The target was a TfoX/Sxy family protein from a Candidatus Dojkabacteria bacterium, possibly a single domain of it.

Target sequence: MAYNEDLVGRIRSVLSSRSGVEEKNLFGGLTFAINGNMCCSISDKTGLILRVGTEKYEEALAMPNMQPRMLGEKKMNGMVVAEPAAYASDEDLAKIVNMAADVAAALPPKEKK

Starting nanobody, numbered sequentially: QVQLVESGGGLVQAGGSLRLSCVVSGSILGSYRVGWYRQAPGKQRELVAAIISKGVTWYVDSVKGRFTISKDNAKKTVYLQMNSLKPEDTADYFCNLQIYYRRVRSVWGQGTQVTVSS

All structures and binding effects described here were computed, not measured.

## Design 1: position 100

What Tyr100Leu produced, in CDR3 of the starting nanobody, was far weaker predicted binding. Both side chains lay against target Pro68, but leucine probably offered less surface than a flat ring. Binder Arg102 also stopped packing against target Glu73, though binder Arg33 gained a hydrogen bond to the target's Met66 backbone.

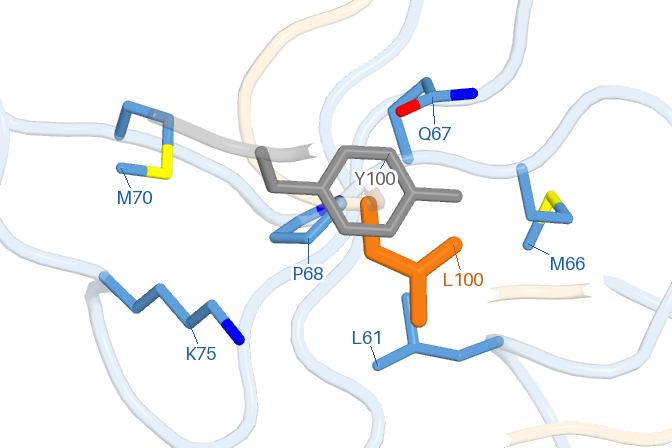
Tyr100Leu near target Pro68, with the old side chain gray, the new one orange and target residues blue. Throughout, dashed lines are the polar contacts of just the one model drawn; some don't hold up in repeat predictions, and the text doesn't count them.

## Design 2: position 104

In the Val104Pro variant, modelled binding was weaker than in the template (the best design so far, still the starting one). Valine had rested on target Gln67, which proline only grazed, and binder Arg33 lost its hydrogen bond to the target's Met63 backbone. Proline's rigidity may have shifted CDR3.

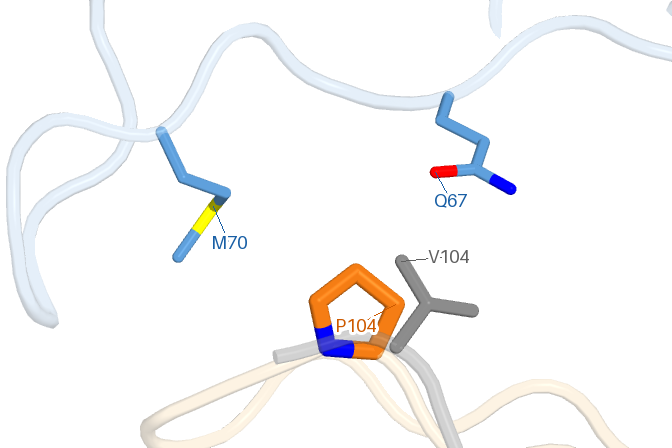
Val104Pro beside target Gln67 and Met70.

## Design 3: position 98

With Gln98Leu in place, predicted binding was far weaker than for the template. Neither side chain held steady contact with the target, so the contacts left this unexplained. The polar glutamine may have supported CDR3's shape.

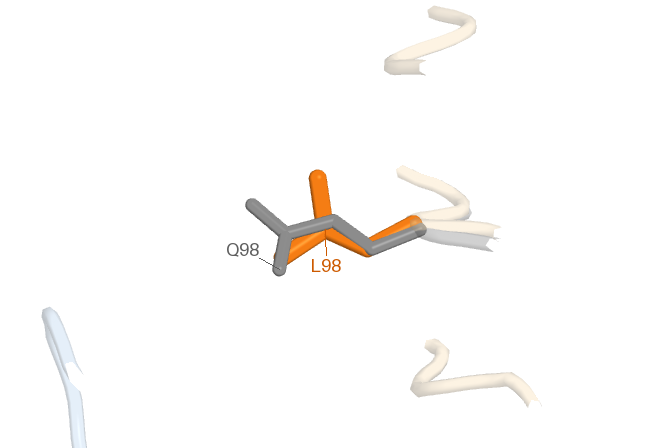
Gln98Leu, with no target residue close enough to draw.

## Design 4: positions 50 and 100

Given Ala50Tyr + Tyr100Ile, the model expected greatly diminished binding. Binder Ala50, in CDR2, had brushed target Ala62, and binder Tyr100 had lain on target Pro68, but the variant could not be placed reliably. Crowding at 50, losing the ring at 100, or both could have been responsible.

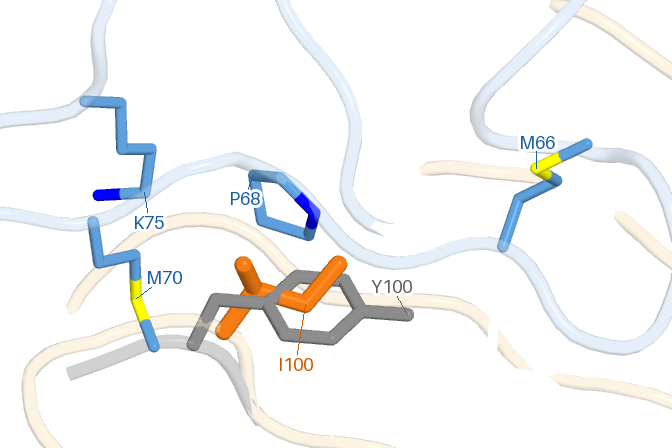
Tyr100Ile laid onto the earlier design's pose, near target Met66, Pro68 and Met70.

## Design 5: position 100

Tyr100Trp was predicted to make a better binder and became the template. Where tyrosine had packed only on target Pro68, tryptophan also reached Leu61 and Gln67, suggesting that the broader ring covered this largely nonpolar patch more fully. Binder Arg33 added a hydrogen bond to the target's Met66 backbone.

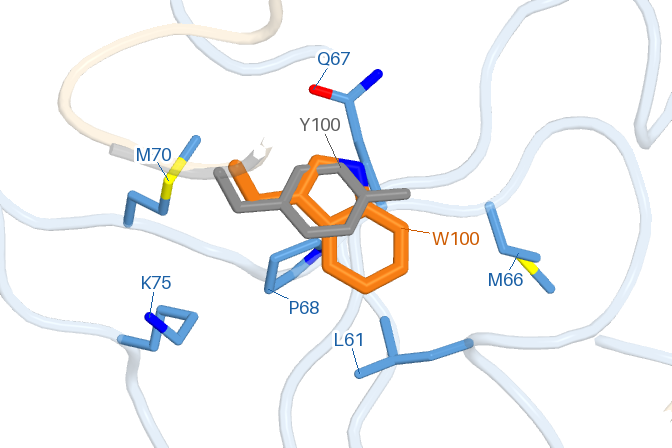
Tyr100Trp against target Leu61, Gln67 and Pro68.

## Design 6: positions 33 and 56

What Arg33Lys + Val56Lys produced was tighter predicted binding, and both swaps entered the template. Their contacts were unchanged. In CDR1, Lys33, like arginine, touched target Ala62 and hydrogen-bonded to the backbone of Leu61, Met63 and Met66. In CDR2, Lys56, like valine, lay against target Glu58 and Glu59.

Lysine's compact charged tip may have fitted the backbone carbonyls better, or the added charge at 56 may have suited the glutamates; this design could not separate the two.

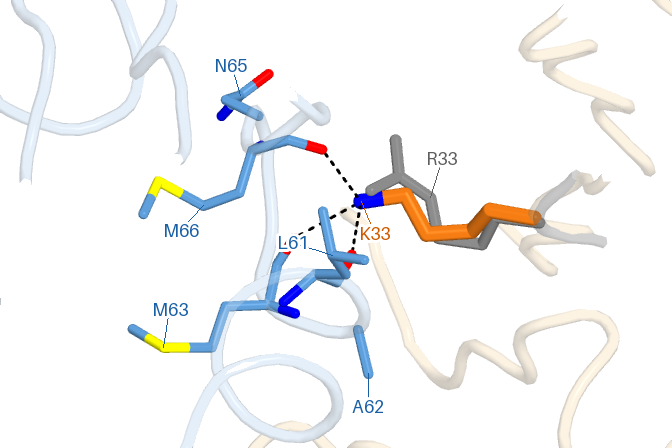
Arg33Lys among target Leu61, Ala62, Met63 and Met66.

## Design 7: positions 56 and 100

In the Lys56Val + Trp100Tyr variant, modelled binding was about as strong as in the template, which was retained. Valine kept target Glu58 but lost Glu59. Tyrosine kept target Pro68, traded Leu61 for Gln67 and made a backbone hydrogen bond to Lys75, while binder Ser31 lost its bond to that lysine.

This variant differed from the start only by Arg33Lys, which pointed to Lys33 as a major source of the predicted gain.

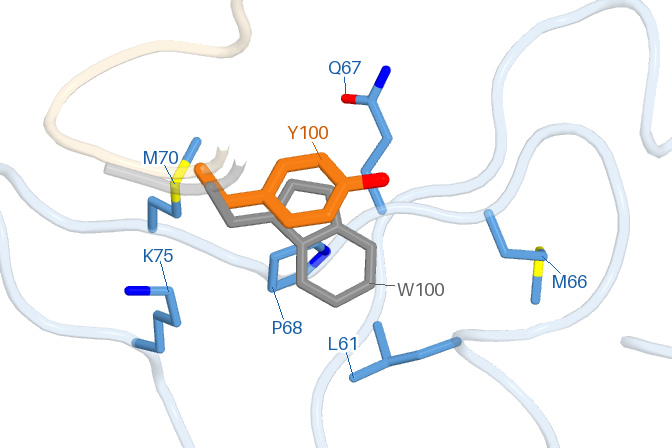
Trp100Tyr near target Leu61, Gln67, Pro68 and Lys75.

## Design 8: position 100

With Trp100Leu in place, predicted binding was far weaker than for the template. Leucine kept target Pro68 but no longer reached Leu61. As in design 1, being hydrophobic seemed insufficient without a ring.

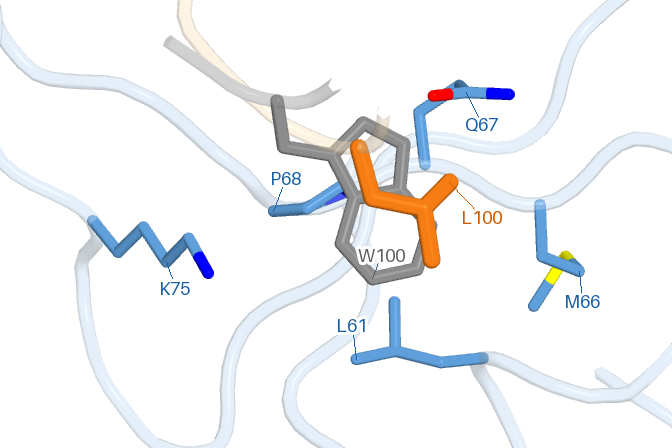
Trp100Leu near target Leu61 and Pro68.

## Design 9: positions 98 and 100

Given Gln98Ser + Trp100Met, the model expected much poorer binding. Serine lost glutamine's faint contacts with target Met66, Gln67 and Glu83, and methionine held target Pro68 but not Leu61. Both positions had been sensitive before, so either swap could have contributed.

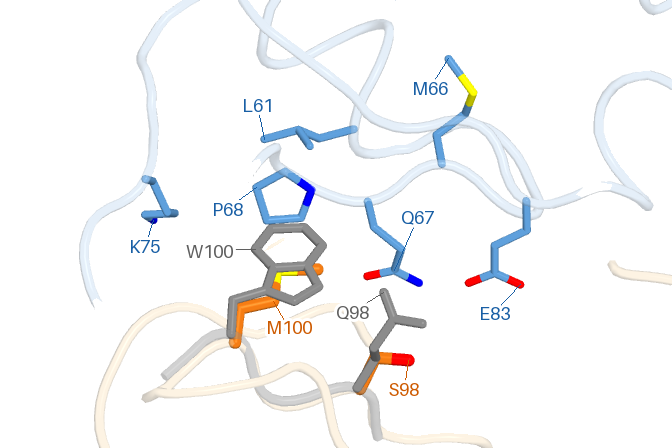
Gln98Ser + Trp100Met near target Leu61, Gln67, Pro68 and Glu83.

## Design 10: position 52

Ile52His, in CDR2, was predicted to make a worse binder. Isoleucine had nestled against Glu58, Leu61 and Ala62 on a target helix, and histidine lost Ala62. A flat, polar ring probably matched this surface less well than a branched aliphatic chain.

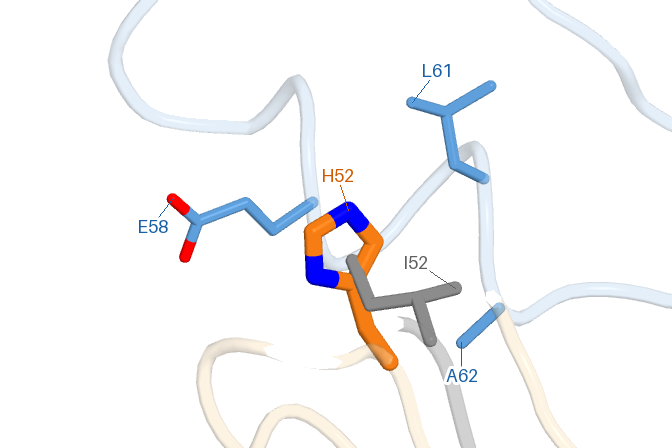
Ile52His against target Glu58, Leu61 and Ala62.

## Design 11: position 52

What Ile52Tyr produced was far weaker predicted binding. In place of isoleucine's close fit to the target helix, no dependable binding arrangement emerged. Together with histidine, this suggested little room for a ring here.

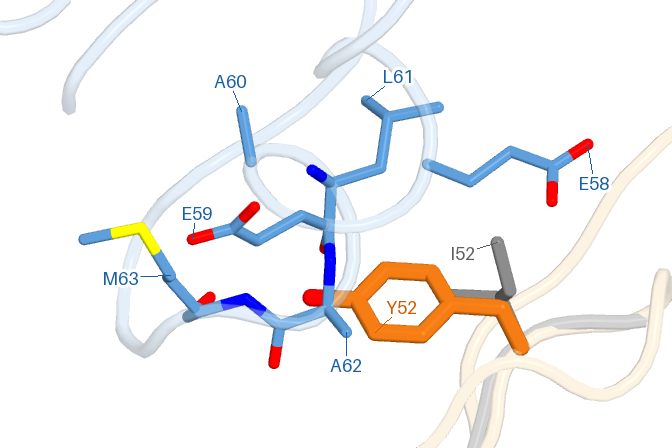
Ile52Tyr laid onto the earlier design's pose, beside target Glu58 through Met63.

## Design 12: position 101

In the Tyr101Lys variant, modelled binding was about as strong as in the template, and the swap was not kept. Both side chains, in CDR3, only skimmed target Met70, so there was probably little to lose. Binder Trp100 gained a backbone hydrogen bond to target Lys75 without evident benefit.

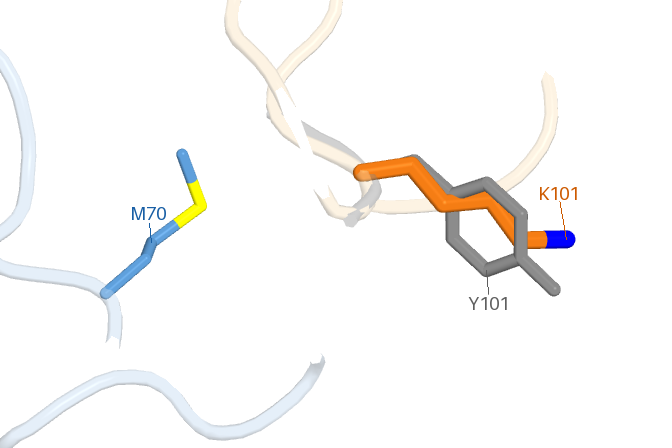
Tyr101Lys beside target Met70.

## Design 13: positions 56 and 101

With Lys56Arg + Tyr101Glu in place, predicted binding was about the same, so the template stayed. Arginine kept the packing on target Glu58 and Glu59 and added a salt bridge to Glu59. Glutamate exchanged a light touch on target Met70 for a salt bridge to Lys75, which also bonded to binder Trp100's backbone. Such ion pairs may barely have repaid the cost of displacing water.

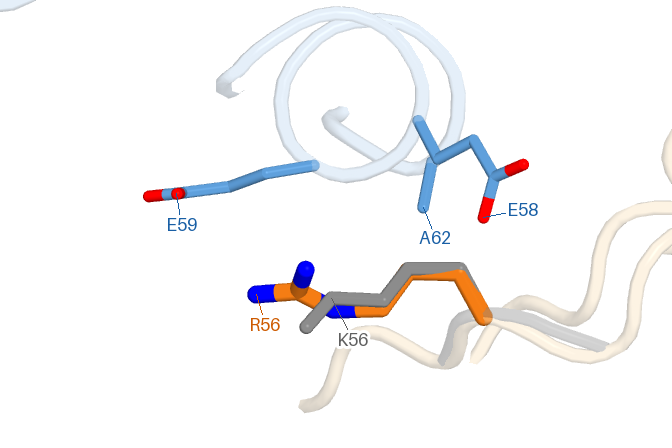
Lys56Arg near target Glu58, Glu59 and Ala62.

## Design 14: position 102

Given Arg102Asn, the model expected essentially unaltered binding, and the template kept arginine. Arginine had packed against target Glu73 and formed a salt bridge with it, whereas asparagine merely grazed Met70, Gly72 and Glu73. That bridge to a target loop apparently contributed little.

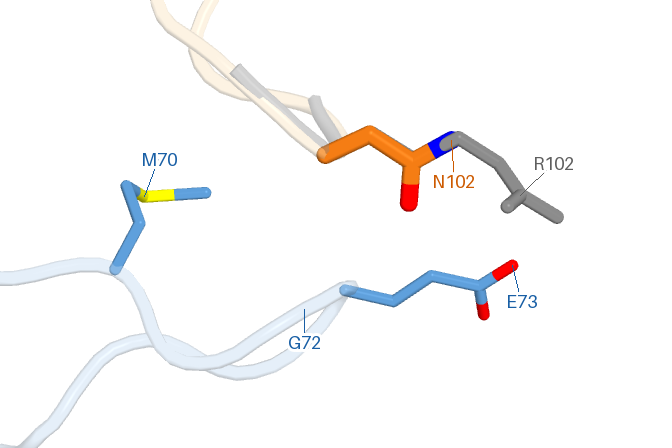
Arg102Asn near target Met70, Gly72 and Glu73.

## Design 15: position 100

Trp100Phe was predicted to be a roughly neutral change and was not adopted. Like tyrosine, phenylalanine lay on target Gln67 and Pro68, gave up Leu61 and made a backbone hydrogen bond to Lys75. An aromatic ring therefore seemed to matter more than reaching Leu61.

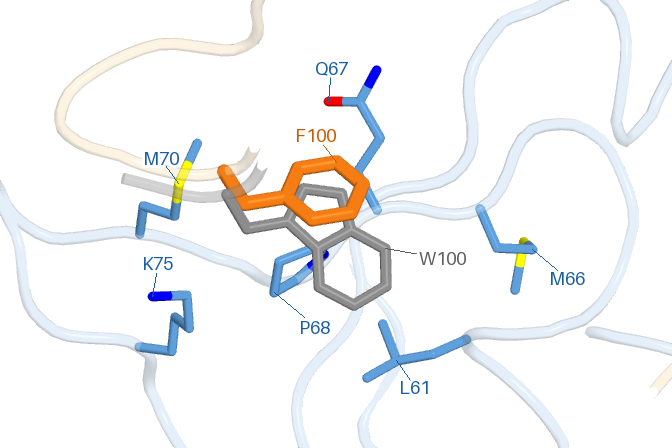
Trp100Phe near target Leu61, Gln67, Pro68 and Lys75.

## Design 16: position 101

What Tyr101Gly produced was much the same predicted binding, leaving the template unchanged. Tyrosine had brushed target Met70, and glycine brushed Met70 and Gly72. Even removing the side chain was tolerated, consistent with a peripheral position.

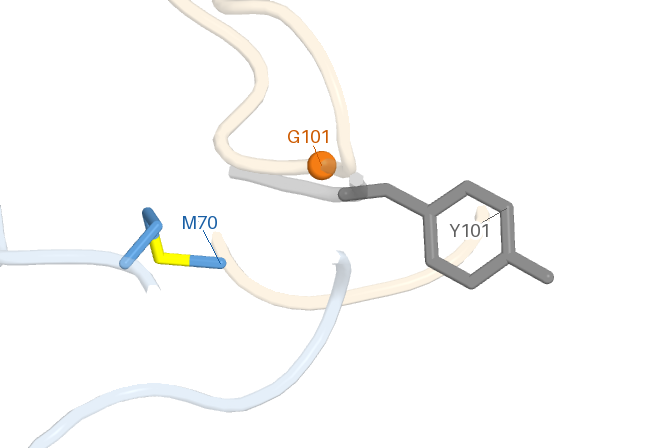
Tyr101Gly beside target Met70.

## What the predictions favored

The best design overall was design 6, carrying Arg33Lys + Val56Lys + Tyr100Trp. It had a confidently modelled interface and better predicted binding than the start.

Final sequence: QVQLVESGGGLVQAGGSLRLSCVVSGSILGSYKVGWYRQAPGKQRELVAAIISKGKTWYVDSVKGRFTISKDNAKKTVYLQMNSLKPEDTADYFCNLQIWYRRVRSVWGQGTQVTVSS

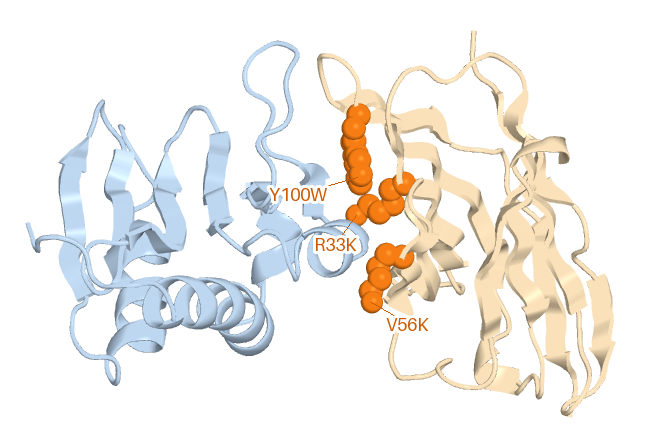
The final complex, with the target pale blue, the binder pale orange and side chains differing from the start as orange spheres.

The predictions favored a binder gripping the target from Glu58 to Pro68. They called for lysine at binder position 33, bonding to the backbone of target Leu61, Met63 and Met66; compact, aliphatic isoleucine at 52 against the helix; and an aromatic ring at 100 on Pro68. Tryptophan beat tyrosine there initially, though phenylalanine and tyrosine variants kept pace once Lys33 was present. Binder Gln98 and Val104 were worth keeping. Binder Leu47 and Trp58 on target Pro64, and binder Lys54 paired with target Glu58, also formed part of the interface but were never varied.

Binder positions 56, 101 and 102 appeared tolerant, and extra salt bridges brought no clear predicted gain. The choices to avoid were rings at 52, non-aromatic side chains at 100, leucine at 98 and proline at 104.